The starting design is a 64-residue minibinder that lays two helices against a LytTR family transcriptional regulator from Flavobacteriaceae. All structures and binding outcomes here are computed, not measured.

Target sequence: MLENLNVNDQNVSKIAFPTMEGFELIHSNLILYCKAESNYCCVKRIDGITKMATKTLKYVEDILPSTFLRIHKSYVINLNFVVRYHKANKEVELTNGEKLPVSFRKEEEFINVILQNH

Starting design: SEKEERIVRTLVQLLRQYKAEAERRDPEEVLREMEEAVELIRRGKGLSPEVIRRLEERALREVQ

The predicted pose of the binder on its target:
Amino acid sequence: MLENLNVNDQNVSKIAFPTMEGFELIHSNLILYCKAESNYCCVKRIDGITKMATKTLKYVEDILPSTFLRIHKSYVINLNFVVRYHKANKEVELTNGEKLPVSFRKEEEFINVILQNH
Amino acid sequence: SEKEERIVRTLVQLLRQYKAEAERRDPEEVLREMEEAVELIRRGKGLSPEVIRRLEERALREVQ
Repeated sequence: MLENLNVNDQNVSKIAFPTMEGFELIHSNLILYCKAESNYCCVKRIDGITKMATKTLKYVEDILPSTFLRIHKSYVINLNFVVRYHKANKEVELTNGEKLPVSFRKEEEFINVILQNH
Repeated sequence: SEKEERIVRTLVQLLRQYKAEAERRDPEEVLREMEEAVELIRRGKGLSPEVIRRLEERALREVQ
């Protein structure tokens, strides 16, 4: 819902992800997606580097801006990097070429969000 | 190459996002953030400055 951000767009800045040694600060524009890994999650950056956050995907989901969407029990993606949706496989393709699954429960919401954004 | 095409697609989406942000934010701040993001991609992908500049120019033409 990018229109809701017109007052708070200046807050689209660094996100503080908990790590074993403290916090890592990453601009939200640099994050492709986050993936659940046991009790932790991996933060995938647009440059290809993966960082480990020492919190659950749920925790990370709650601190990310509204440009991010949970599409699967294991994935929260940055909607700004979606290239296309592969309906037959129920997979979203991101700009880095990765294809990630969209769960049955999330598909309708995901499609509605993507269609409203183009 | 296929790697370069994926980098260009990422650059296109970054440029579109920053273009939209520039409508609501200080353009100089947005430009600085955009340049920083492009440099991060260059270093993370191991590209020379000449290669990333060429890919950025391609992406800019697509964004228009």

The binder's first helix runs from the target's Glu93, Thr95 and Asn96, across its hydrophobic Ile46 and Phe81, to its Asn80, Asn29 and Asp9. The second helix rests on the target's Leu30, Arg45, Ile46 and Asp47. Each mutant is compared with the parent sequence, meaning the best design so far.

The first mutant changes arginine 9 to histidine and threonine 10 to serine. Arg9 forms a salt bridge with target Glu93, while Thr10 touches target Ile46 and hydrogen-bonds to target Thr95. Upon these changes, the complex is predicted to form less readily. No reliable pose emerges, and either change could be responsible.

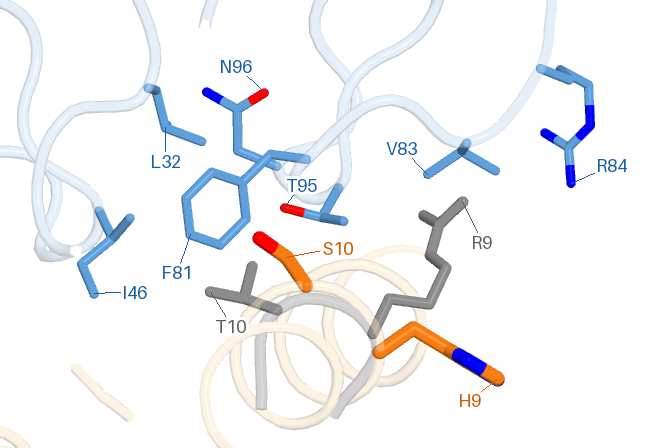
Arginine 9 to histidine and threonine 10 to serine, overlaid on the parent pose near target Ile46, Arg84 and Thr95, with old side chains gray, new ones orange and target residues blue. Dashes in these pictures mark polar contacts in a single prediction; the discussion ignores those that don't recur across predictions.

Next comes threonine 10 to serine alone, beside target Ile46 and Thr95. This mutant loses predicted affinity and cannot be placed with confidence. Serine keeps the hydroxyl but lacks the methyl group, which suggests that the methyl's packing matters.

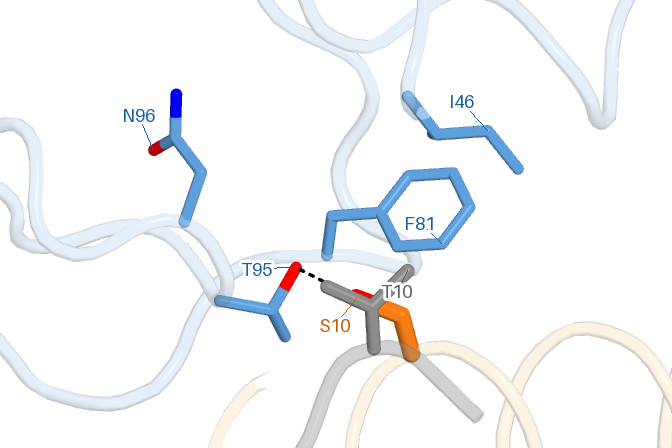
Threonine 10 to serine, near target Ile46 and Thr95.

Changing arginine 6 to valine and isoleucine 41 to lysine alters residues that touch target Asn96 and Ile46, respectively. Set against the parent sequence, the mutant is a weaker predicted binder. Its pose is uncertain; a charge beside hydrophobic Ile46 may be costly, but so may losing Arg6.

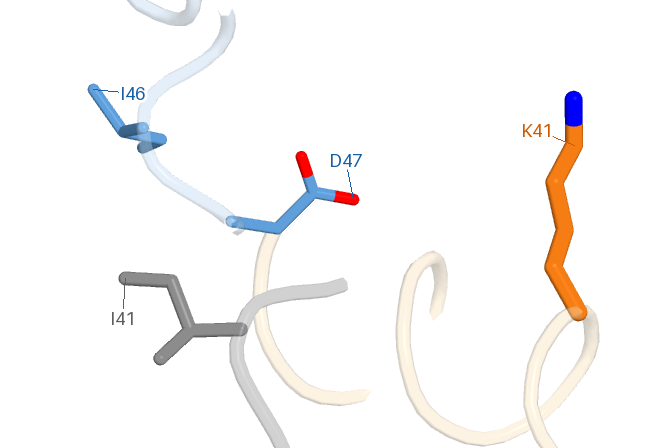
Isoleucine 41 to lysine, overlaid on the parent pose near target Ile46 and Asp47.

Threonine 10 to arginine revisits the contact with target Ile46 and Thr95. According to the model, it likely diminishes binding. No dependable pose results, perhaps because a long, charged side chain fits poorly in threonine's place.

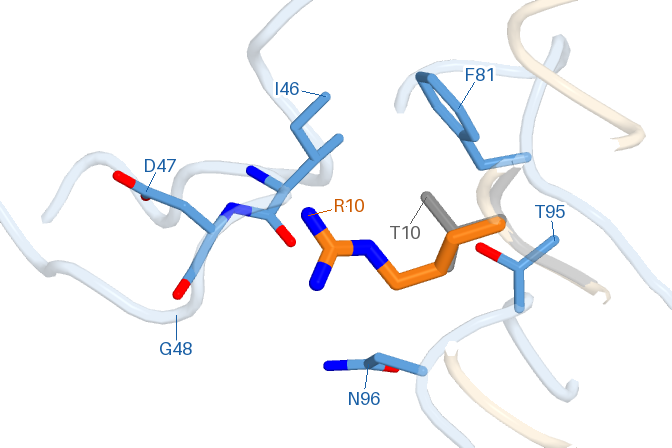
Threonine 10 to arginine, overlaid on the parent pose near target Ile46, Asp47 and Thr95.

Isoleucine 41 to leucine reshapes the side chain resting on target Ile46. The modelled complex forms far more readily, and this mutant becomes the parent sequence. Leu41 only grazes target Ile46 and Asp47, while binder Arg6 gains contact with target Gly97. These contacts do not explain so large a gain, though leucine's greater preference for helices may contribute.

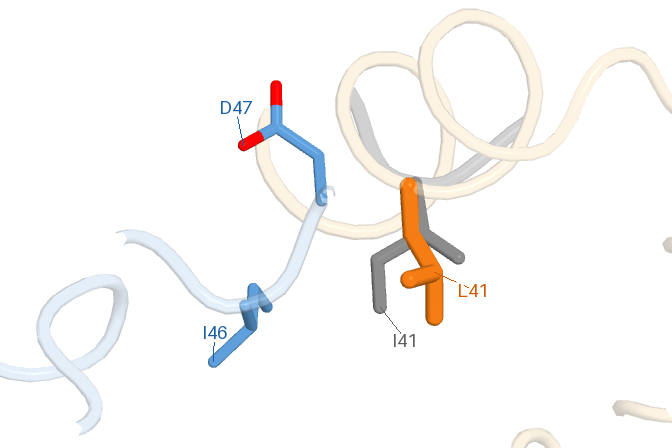
Isoleucine 41 to leucine, near target Ile46 and Asp47.

Leucine 40 to alanine shortens a side chain lying against target Leu30, Arg45 and Asp47. The mutant loses predicted affinity. Ala40 scarcely reaches those residues, and binder Gln17 loses its packing against target Asn80. Leucine's bulk probably helps seat the binder.

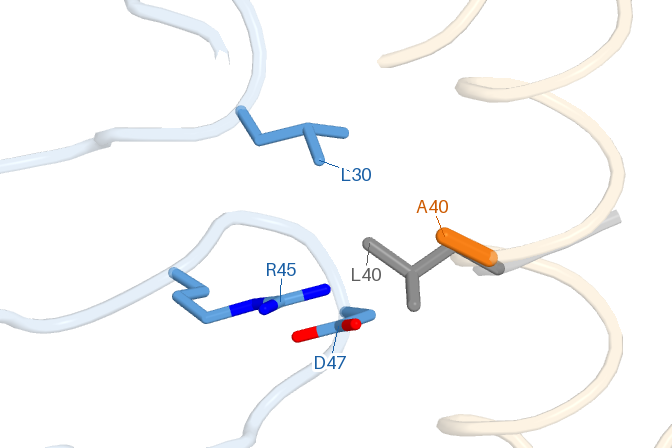
Leucine 40 to alanine, near target Leu30, Arg45 and Asp47.

Glutamine 13 to arginine replaces a residue that leans on target Phe81. Compared with the parent sequence, this is a far weaker binder in the model. With no trustworthy pose, contacts cannot tell us why.

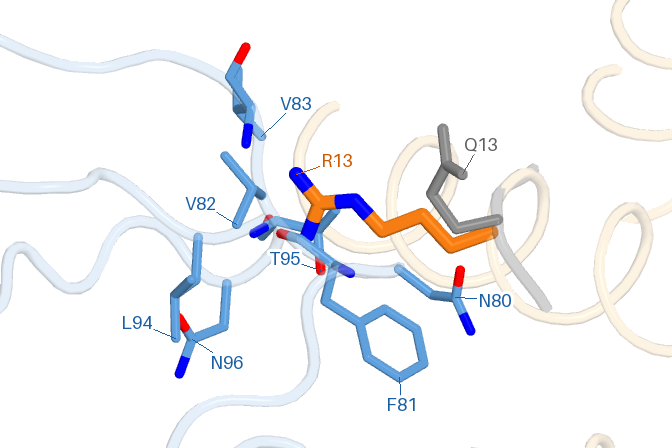
Glutamine 13 to arginine, overlaid on the parent pose near target Asn80, Phe81 and Val82.

Glutamine 17 to methionine changes a residue touching target Asn29 and Asn80. The model says this likely enhances binding, and the change is carried forward. Met17 keeps both neighbors and adds target Phe81, whose ring plausibly suits a flexible, nonpolar chain. Elsewhere, binder Leu14 trades target Asn29 for Phe81, and binder Glu33 gains a hydrogen bond to target His27.

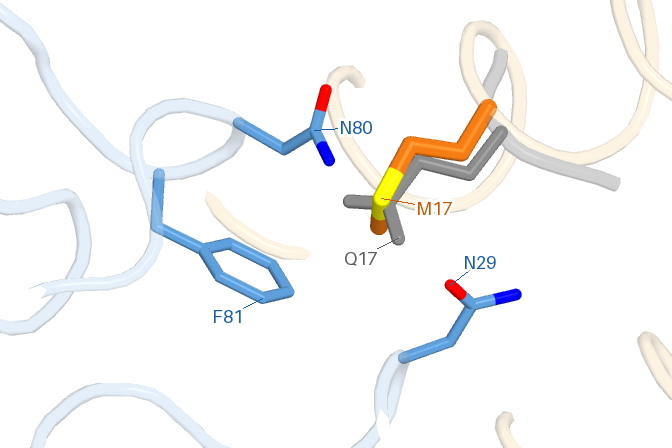
Glutamine 17 to methionine, near target Asn29, Asn80 and Phe81.

The next mutant pairs glutamine 13 to arginine with tyrosine 18 to phenylalanine; the old residues touch target Phe81 and Asn29, respectively. The complex is predicted to form more readily, so both changes join the parent sequence. Arg13 hydrogen-bonds to the backbone of target Asn80 and Val82 and lies against target Asn80, Phe81 and Thr95. Phe18 touches target His27 as well as Asn29. Since Arg13 fares poorly in the earlier mutant, its value probably depends on Met17, Phe18 or both; neither new change can take sole credit.

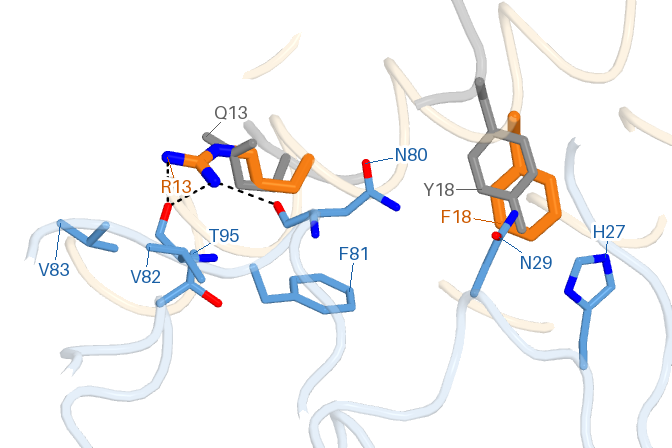
Glutamine 13 to arginine and tyrosine 18 to phenylalanine, near target His27, Asn29, Asn80 and Val82.

Leucine 14 to proline changes a first-helix residue touching target Asn29 and Ile46. Predicted affinity falls sharply, and no convincing pose remains. Proline lacks the backbone hydrogen that helical bonding needs, so it probably distorts this helix.

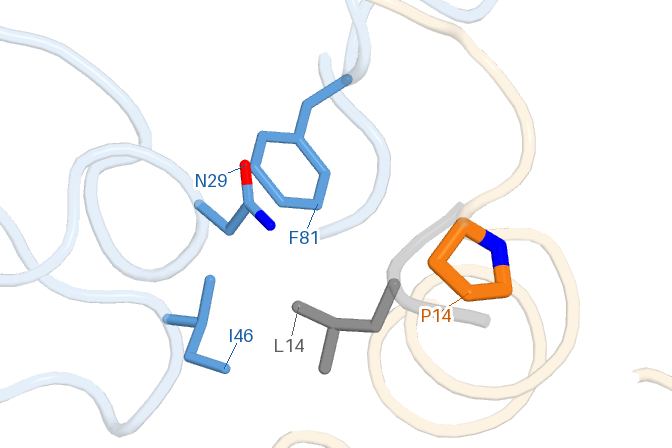
Leucine 14 to proline, overlaid on the parent pose near target Asn29, Ile46 and Phe81.

Leucine 40 to phenylalanine puts a ring at the contact with target Leu30, Arg45 and Asp47. The mutant is a weaker predicted binder than the parent sequence. Phe40 keeps those contacts and adds target Ile46, but binder Arg13 loses target Thr95. Extra bulk here may disturb the seating of the other helix.

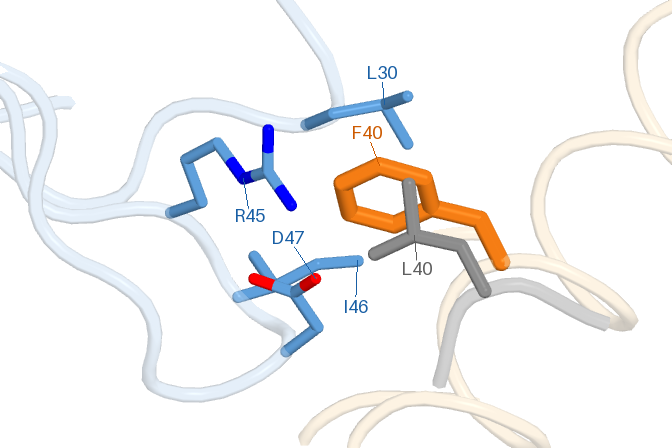
Leucine 40 to phenylalanine, near target Leu30, Arg45, Ile46 and Asp47.

Glutamate 21 to tyrosine replaces a residue hydrogen-bonded to target His27 and Asn29. By the model's account, this likely diminishes binding greatly. Tyr21 merely brushes target Ser13 and His27, and binder Phe18 loses target Asn29. The ring apparently cannot stand in for the carboxylate's hydrogen bonds.

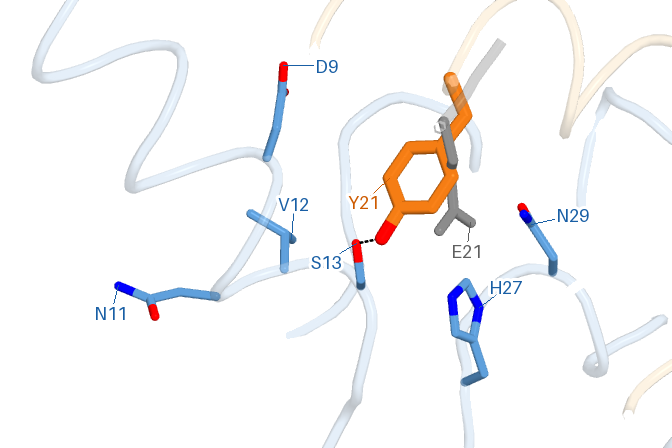
Glutamate 21 to tyrosine, near target Ser13, His27 and Asn29.

Alanine 37 to methionine and lysine 45 to tryptophan come together. Ala37 lightly touches target Leu30 and Ile46, and Lys45 grazes the latter. The modelled complex forms less readily. Met37 meets target His27, Asn29 and Leu30, and Trp45 meets target Asp47, yet the hydrogen bonds from binder Glu21 to target Asn29 and binder Glu33 to target His27 disappear. The added packing seems not to repay that loss.

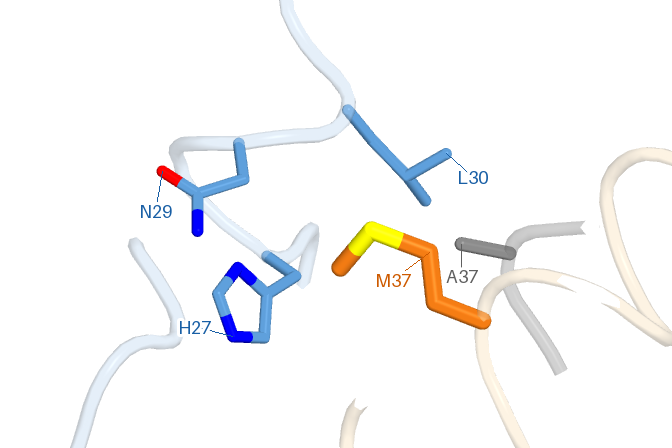
Alanine 37 to methionine, near target His27, Asn29 and Leu30.

Another mutant combines glutamate 33 to alanine with leucine 40 to phenylalanine. Glu33 hydrogen-bonds to target His27, and Leu40 touches target Leu30, Arg45 and Asp47. The mutant loses much of its predicted affinity. The pose shifts, taking Phe40 to target Leu32, Ile46, Phe81, Thr95 and Asn96, while Ala33 touches target His27 and Leu30. The drop exceeds that for Phe40 alone, suggesting that Glu33 helps hold the binder in register.

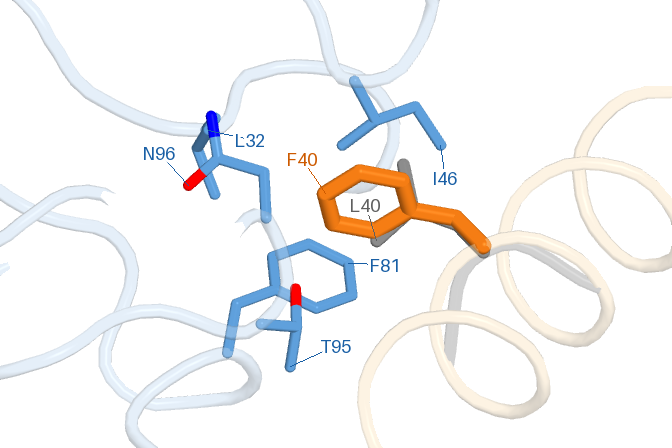
Leucine 40 to phenylalanine, with the parent overlaid on the mutant's pose, near target Leu32, Ile46 and Phe81.

Alanine 37 to leucine enlarges the residue that grazes target Leu30 and Ile46. Against the parent sequence, this is a far weaker predicted binder. Leu37 reaches target His27 and Asn29, while binder Leu14 and Phe18 lose their packing against that asparagine and Glu21 loses its hydrogen bond to it. Like methionine, leucine probably crowds this polar patch.

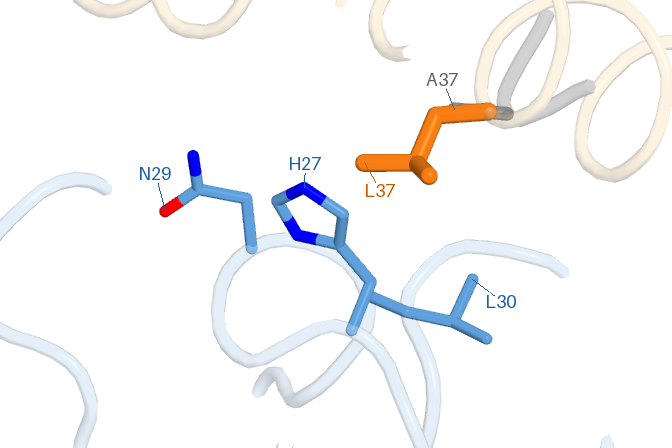
Alanine 37 to leucine, near target His27, Asn29 and Leu30.

Threonine 10 to aspartate brings a negative charge to the contact with target Ile46 and Thr95. The model indicates that binding likely diminishes greatly. Asp10 keeps the hydrogen bond to Thr95 but loses Ile46, and binder Arg6 loses target Asn96. Shedding water from a carboxylate beside a hydrophobic surface is probably costly.

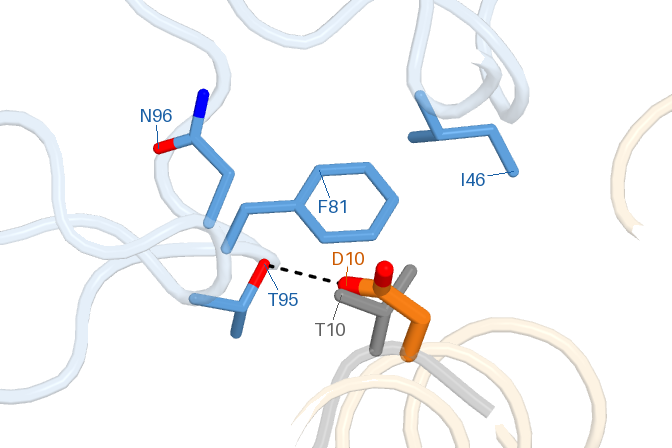
Threonine 10 to aspartate, near target Ile46, Phe81 and Thr95.

The best design carries glutamine 13 to arginine, glutamine 17 to methionine, tyrosine 18 to phenylalanine and isoleucine 41 to leucine. It is predicted to bind far better than the start, with a confidently modelled interface.

Final design: SEKEERIVRTLVRLLRMFKAEAERRDPEEVLREMEEAVELLRRGKGLSPEVIRRLEERALREVQ

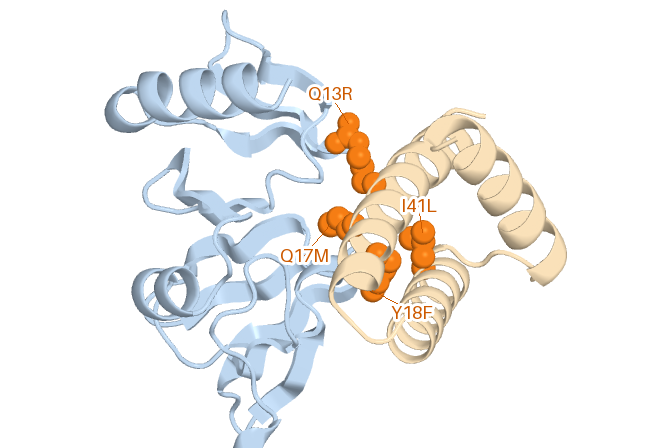
The whole final complex, with the target pale blue, the binder pale orange and side chains that differ from the start as orange spheres.

Against this target, the predictions favor a closely fitted hydrophobic center with polar anchors on either side. Binder Leu14, Met17, Leu40 and Leu41 supply medium-sized nonpolar chains around the target's Leu30, Ile46 and Phe81. Shape counts: leucine is preferred to isoleucine at position 41, and to both alanine and phenylalanine at 40. Position 10 favors threonine, which both packs against target Ile46 and hydrogen-bonds to target Thr95.

On one side, binder Arg9 pairs with target Glu93, and Arg13 bonds to the target backbone, though it is favored only in the mutant that also has Met17 and Phe18. On the other, the binder's Glu21 and Glu33 carboxylates and Phe18 ring engage the patch formed by target His27 and Asn29, with a small alanine at 37 leaving them room. The predictions argue against bulk at 37, replacing those glutamates, serine or a charge at 10, and proline at 14. They also warn against added packing that costs existing hydrogen bonds.